Side-chain replacements in a minibinder against 5-hydroxyisourate hydrolase

The site on this 5-hydroxyisourate hydrolase from Galeoidea posed a mixed chemical problem. Aliphatic and aromatic side chains lay beside basic residues and strand backbone, so a binder had to cover apolar surface while supplying partners for the polar groups it buried. All structures and binding outcomes described here were computed rather than measured.

Target sequence: MSAQRLLHIQDHLKIKKNNFPDHKMSQSPLTTHILNTAQGIPAAHVTVSVVRLEDKAWREIARGVTNSDGRCPGLLTSETFVPGIYKMKFAVDEYWQSLNLASFYPYIEVVFNISDASQKYHIALLLSPFSYSTYRGS

Starting binder sequence: NSEEERMRRIQADALRIVLDTAREFARRGIPVSEDAKERALRLIVDLLEDDGVEPAHRATGREIDQ

Backbone model:
Amino acid sequence: MSAQRLLHIQDHLKIKKNNFPDHKMSQSPLTTHILNTAQGIPAAHVTVSVVRLEDKAWREIARGVTNSDGRCPGLLTSETFVPGIYKMKFAVDEYWQSLNLASFYPYIEVVFNISDASQKYHIALLLSPFSYSTYRGS
Amino acid sequence: NSEEERMRRIQADALRIVLDTAREFARRGIPVSEDAKERALRLIVDLLEDDGVEPAHRATGREIDQ
Repeated sequence: MSAQRLLHIQDHLKIKKNNFPDHKMSQSPLTTHILNTAQGIPAAHVTVSVVRLEDKAWREIARGVTNSDGRCPGLLTSETFVPGIYKMKFAVDEYWQSLNLASFYPYIEVVFNISDASQKYHIALLLSPFSYSTYRGS
Repeated sequence: NSEEERMRRIQADALRIVLDTAREFARRGIPVSEDAKERALRLIVDLLEDDGVEPAHRATGREIDQ
């Protein structure tokens, strides 16, 4: 892949940003975005759950399904988001089955610690049937 | 400058992910077209740019071939 093609691709991405944004996405302190890297599309209809460690047990505090952009707008509110240890769970097996592909992962969990709940946190998931990469964004 | 380094690392990460994915599909007898690779690269770069990703804060899970 040449640098010339990378620059061309970046120009096309600017055109996509002219679509209407989801107004509620900016209010959630914890967000996610899932891409299907095998097919080059957003991963729509992935079930996402958020659990928090309370005492010695995990408690589910939010659940959503990704939209056509691979996002879950309004997943949490600031009222429910406190410092602590969290897991974000992605039901990727269901997703790949709907595409007639087998997944190595029945689910993926990303575990992280929130020390400052007044900030916004973003978990990006780049997903294939046999590997994934996750990034922290803002 | 650090912003240029961030962008270069994002582009390198995106390319590596696309090529690794295509290689794993090829090992399973499922070809990935050049168009699909270019689509995936564009979407990954867009996600990593727009979502404020810091390349130093990544983690990966891979099926490891022995």

The 66-residue binder met the site with two helices, a loop and a short strand. Each variant was made from the best design so far, the incumbent, and compared with it. All replacements were in the binder.

1. A40E and E63A were made together. A40, in the second helix, grazed target T37 and G40, while E63, near the C-terminus, lay against target F104 and F130. Predicted engagement of the target persisted essentially unchanged, and the starting design remained the incumbent. E40 hydrogen-bonded to the target G40 backbone. A63 kept both aromatic contacts and a backbone bond to target F130, suggesting that the carboxylate was dispensable.

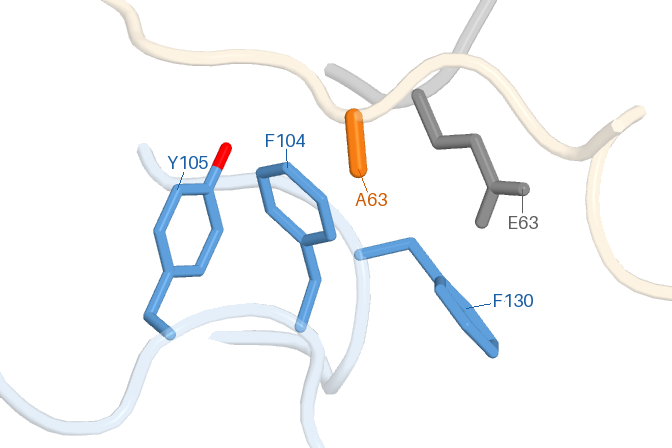
E63A beside target F104, Y105 and F130, with the old side chain in gray, the new one in orange and target residues in blue. Only one of the repeated predictions is pictured each time, with dashes for its possible hydrogen bonds; the text counts only contacts that most of the models share.

2. R28M replaced a first-helix arginine that rested on target F130. With it, binding was likely to be poorer, and the variant was discarded. No reliable binding geometry emerged. Arginine can lay its charged group over an aromatic ring, an interaction that methionine may have failed to replace.

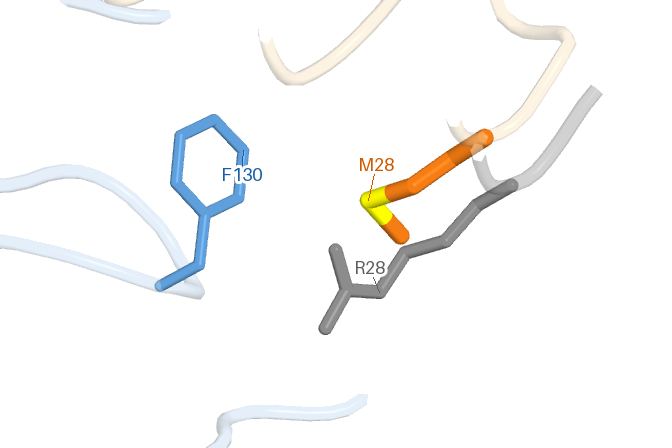
R28M beside target F130.

3. E38G accompanied G52R. E38, in the second helix, touched target M1 and formed a salt bridge with target R5; the loop residue G52 skirted target R136, G137 and S138. When both were introduced, predicted affinity held, and the incumbent stayed. G38 made no persistent contact and R52 remained marginal, so the salt bridge appeared inessential.

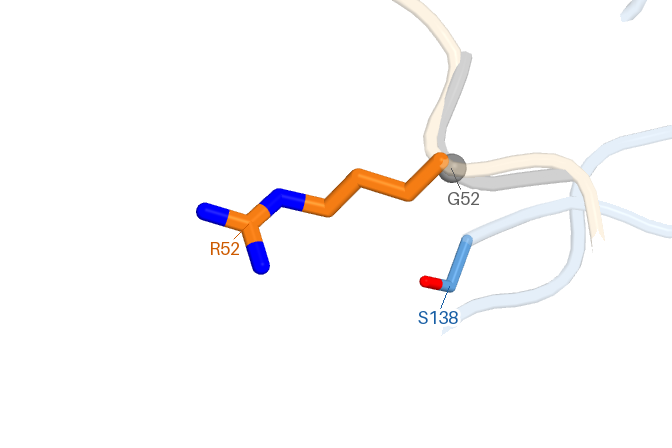
G52R beside target S138.

4. L43V and V53N altered a second-helix leucine lying on target G40 and I41 and a loop valine lying on target Y135. The pair was expected to lower affinity and was dropped. The complex could not be modelled with confidence. Reduced apolar coverage was a possible cause, but neither replacement could be singled out.

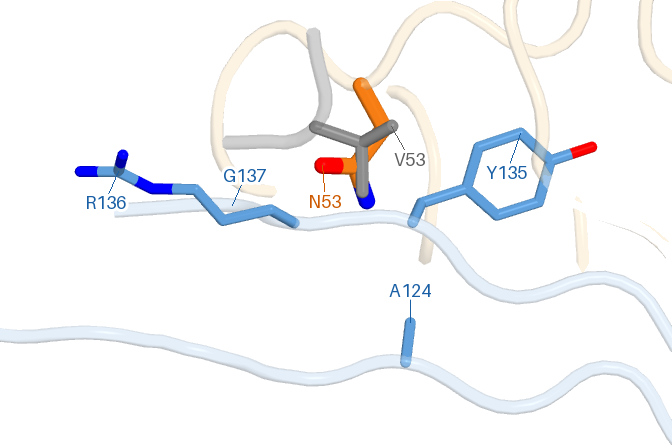
V53N beside target A124, Y135, R136 and G137.

5. L15M changed a first-helix residue with no lasting target contact. The binder was predicted to grip about as tightly as the incumbent, which was retained. M15 also stayed clear of the target, consistent with a neutral exchange of similar apolar side chains.

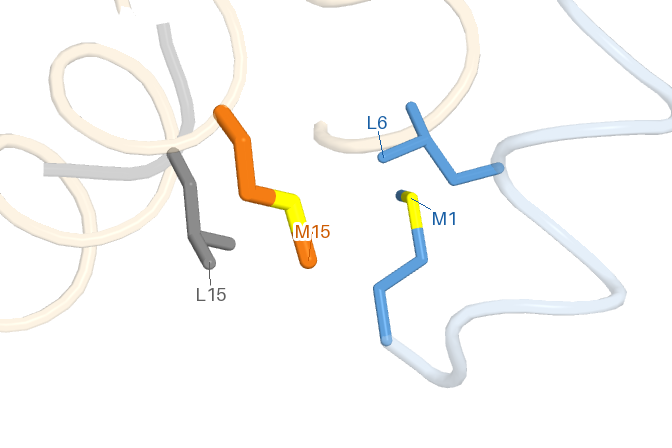
L15M with target M1 and L6.

6. E38Q neutralized the binder's partner for target R5, and E54L replaced a loop residue whose backbone bonded to target R136. Modelled affinity probably sank below the incumbent's, and the variant was set aside. Its placement was uncertain. Since variant 3 had tolerated losing the salt bridge, E54L or the combination was the more plausible cause.

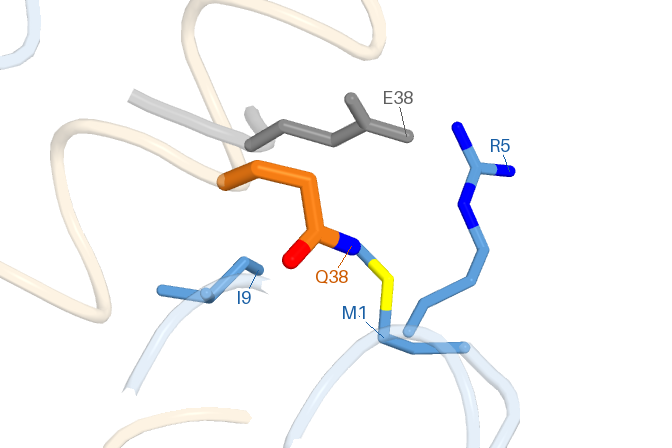
E38Q with target M1, R5 and I9, the variant laid onto the earlier design's pose.

7. V45A and R58M altered a second-helix contact with target L13 and a loop contact with target Y135. Predicted engagement stayed much the same, leaving the incumbent in place. Both contacts disappeared and the binder shifted: its D13 lost a hydrogen bond to target Y135, while its I10 and I17 met target Y135 and Y132, respectively, perhaps in compensation.

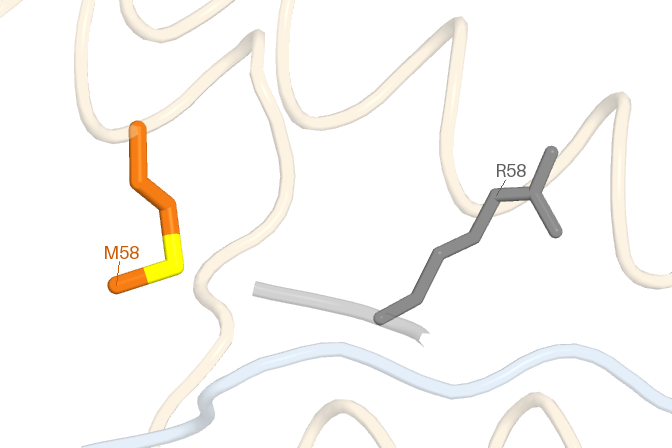
R58M, with the old binder laid onto the new pose and no target residue close enough to be drawn.

8. L43V, at the contact with target G40 and I41, was paired with E63Q, at the contact with target F104 and F130. Binding was likely to be comparable, and neither was kept. V43 and binder I44 now touched target L35, whereas Q63 only brushed target Y105. The shorter side chain at 43 seemed to have found alternative apolar surface.

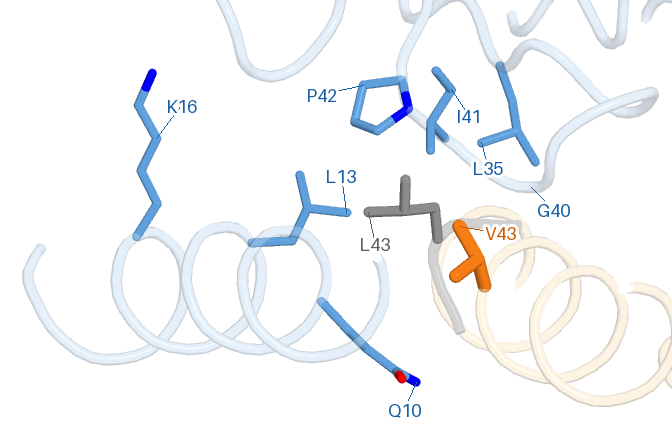
L43V among target L13, L35, G40, I41 and P42.

9. L43V was next combined with V45I, which enlarged the residue touching target L13. With both in the binder, computed affinity held, and the incumbent stood. V43 again met target L35, while I45 lost steady contact. This repeated tolerance of L43V implicated V53N, or the pairing, in variant 4.

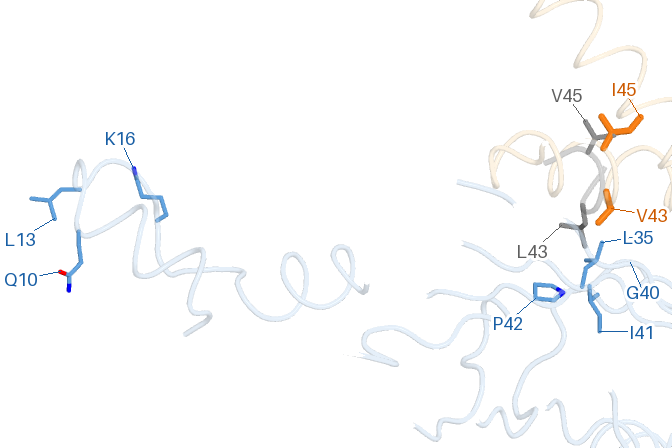
L43V and V45I near target L13, L35, G40 and I41.

10. D51E and G52N changed the end of the second helix. D51 hydrogen-bonded to target H33 and H122, formed a salt bridge with target R71 and bonded through its backbone to target S138, near which G52 lay. The pair was expected to raise affinity greatly and became the incumbent. E51 kept the salt bridge and backbone bond but lost the histidine hydrogen bonds, and N52 remained peripheral. Binder Q11, L15 and L19 gained contacts with target Q10, L7 and L6, respectively. A better fit against that target helix may have contributed, although the local contacts did not explain so large a gain.

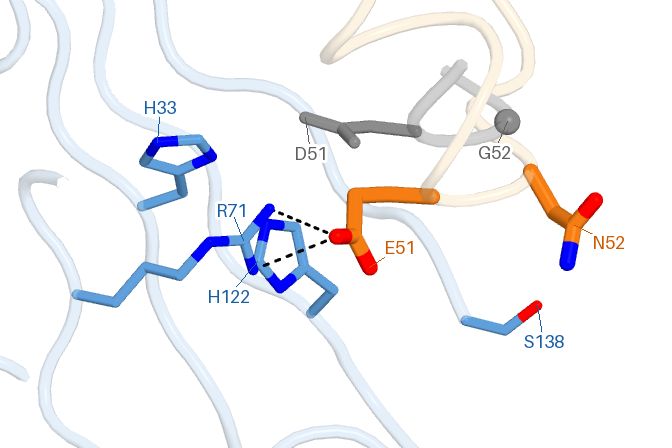
D51E and G52N beside target H33, R71, H122 and S138.

11. D13V replaced the first-helix residue hydrogen-bonded to target Y135, and A36V enlarged a second-helix residue touching target Q39. The binder was predicted to grip more loosely than the incumbent, so both were rejected. The valines touched those same partners, but the hydrogen bond was gone, as were binder L15 and L19 contacts with target L6. Either loss could have mattered.

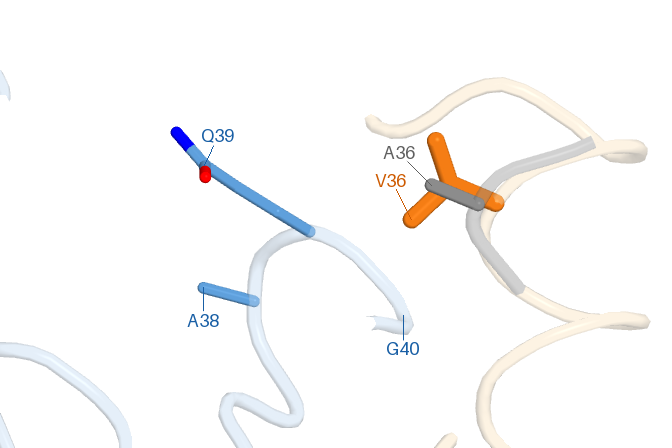
A36V beside target A38, Q39 and G40.

12. D13E lengthened the acid bonded to target Y135, while F25L reduced a first-helix residue lying on target A38, P129 and F130. Modelled affinity probably rose above the incumbent's, and both were carried forward. E13 kept the hydrogen bond and also lay against the tyrosine; L25 preserved the phenylalanine's contacts. Glutamate's extra methylene offered a plausible explanation, though its effect was not isolated.

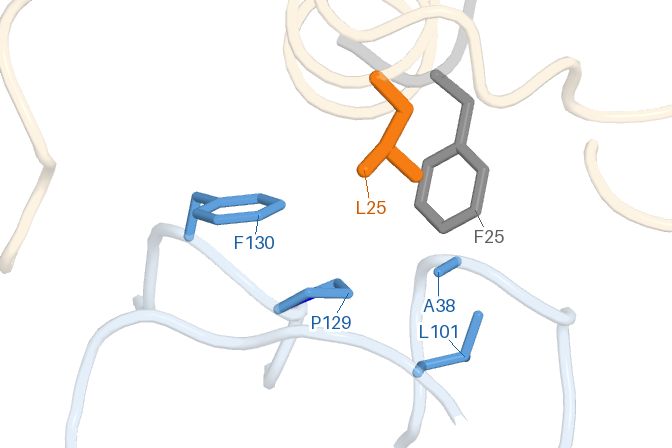
F25L beside target A38, L101, P129 and F130.

13. Q11F changed a first-helix residue then lacking steady contact, and V53N replaced the valine on target Y135. Predicted engagement persisted at about the same level, and neither was adopted. F11 found no partner and N53 made only glancing contacts. The binder shifted, bringing its P55 and A56 onto target Y135, which may have offset the missing valine.

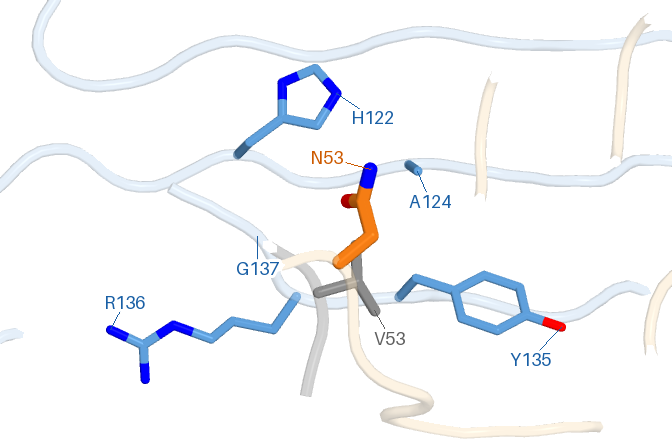
V53N beside target H122, A124, Y135, R136 and G137.

14. E13H and A40Y placed rings at positions contacting target Y135 and T37, respectively. Binding was likely to be far poorer, and the incumbent was retained. Y40 still touched target T37, but H13 scarcely reached target Y135, and binder I17 lost that tyrosine too. Weakened coverage of it, crowding by Y40, or both may have been responsible.

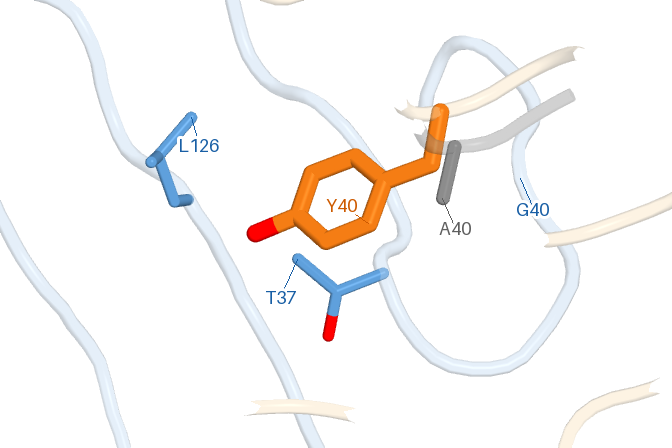
A40Y beside target T37, G40 and L126.

15. E51D and N52G restored the original residues, E51 having paired with target R71 and N52 having skirted the target's C-terminus. When both were reverted, predicted affinity held, so the incumbent kept E51 and N52. D51 retained the salt bridge and regained hydrogen bonds to target H33 and H122. The large gain in variant 10 therefore seemed to depend on the surrounding sequence, and either acid served here.

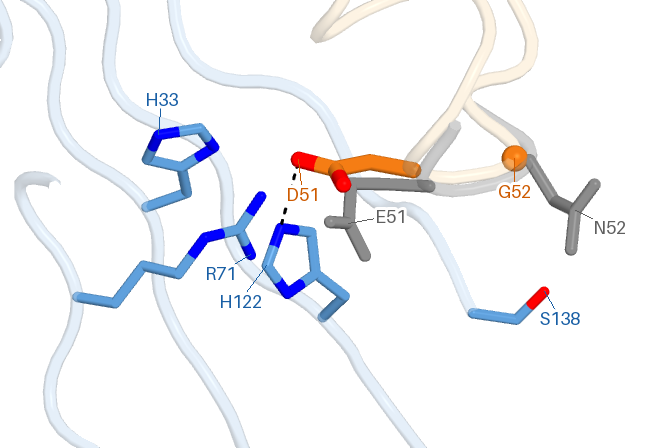
E51D and N52G beside target H33, R71, H122 and S138.

16. L48F enlarged a second-helix residue resting on target Y135. It was expected to raise affinity and joined the incumbent. F48 reached target L126 as well as Y135, and binder Q11 and L15 regained contacts with target Q10 and L6. The gain belonged to this replacement alone, plausibly because the broader ring covered more apolar strand surface.

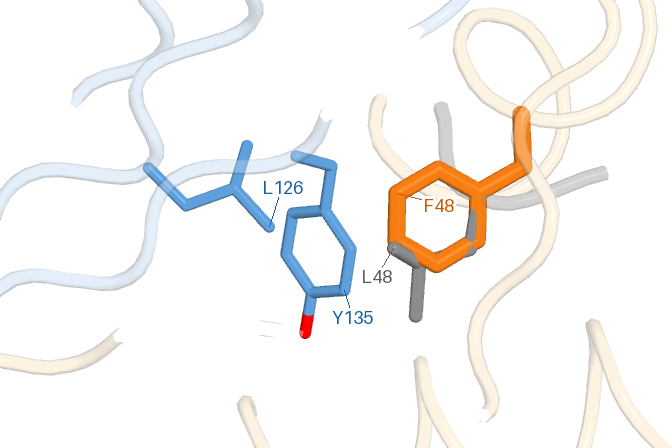
L48F beside target L126 and Y135.

17. L19W and A36Y enlarged a first-helix residue touching target L6 and the alanine touching target Q39. The binder was predicted to grip more loosely than the incumbent, and the variant was abandoned. Y36 spread across target A38, Q39 and G40 and bonded to the target T37 backbone, but W19 and binder L15 lost target L6. The new loop contacts apparently did not repay the loss at the target helix.

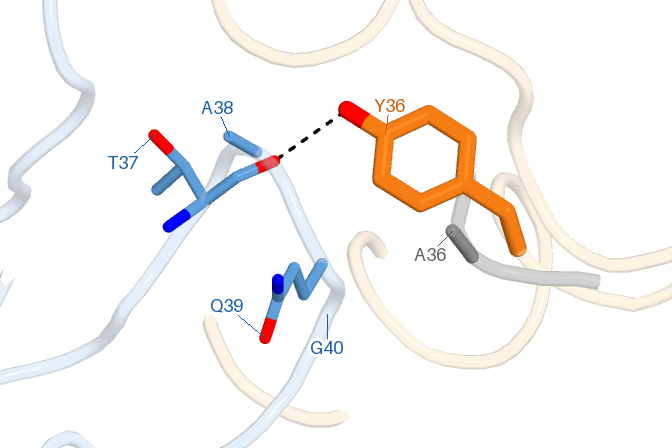
A36Y beside target T37, A38, Q39 and G40.

18. T21Y replaced a first-helix threonine hydrogen-bonded to target T37, and E54Y a loop residue now only skimming target Y135 and R136. Modelled affinity probably sank below the incumbent's, and neither was kept. Y21 reached target S128, S131, Y132 and S133, while Y54 stayed marginal. The binder shifted, loosening its E13 from target Y135 and its L15 from target L6, which may have outweighed the added contacts.

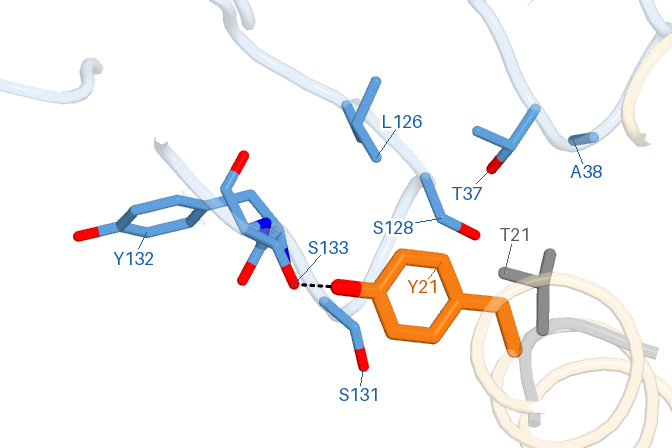
T21Y among target T37, S128, S131, Y132 and S133.

19. E49Q neutralized a second-helix residue that formed a salt bridge with target K17. Predicted engagement was essentially unchanged, and the incumbent remained. Q49 made no lasting contact, suggesting that this ion pair contributed little, as is common when charges remain exposed to water.

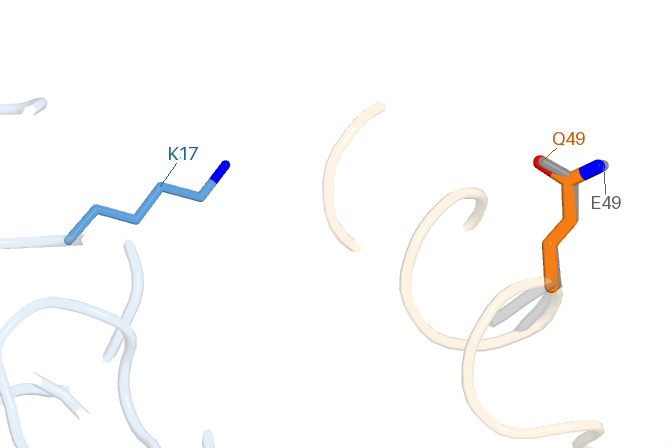
E49Q beside target K17.

The best design overall was variant 16, carrying D13E, F25L, L48F, D51E and G52N. It had a confidently modelled interface and was predicted to bind far better than the starting design.

Final binder sequence: NSEEERMRRIQAEALRIVLDTARELARRGIPVSEDAKERALRLIVDLFEDENVEPAHRATGREIDQ

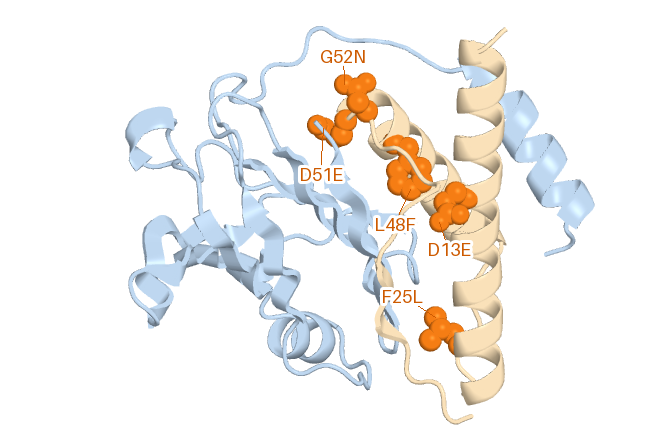
The final complex, with the target in pale blue, the binder in pale orange and side chains that differ from the start as orange spheres.

The predictions favored a binder that covered target L126 and Y135, with phenylalanine at 48 the best-isolated improvement and glutamate at 13 supplying both a hydrogen bond and side-chain contact. They favored arginine over methionine at 28, against target F130, and accepted leucine at 25 nearby. Either acid at 51 could pair with target R71. The final interface also rested on aliphatic binder residues 43, 44 and 47 against the target's strands, leucines 15 and 19 against target L6, and backbone bonds from binder residues 59 and 61 to target T134 and Y132. Salt bridges to target R5 and K17 appeared optional. Valine or histidine at 13, leucine at 54 and larger residues at 19, 21 and 36 occurred only in variants with lower predicted affinity, as did tyrosine at 40 or 54. Because these were tested in pairs, the predictions counselled caution with each, particularly where added bulk came at the expense of contact with target Y135 or L6.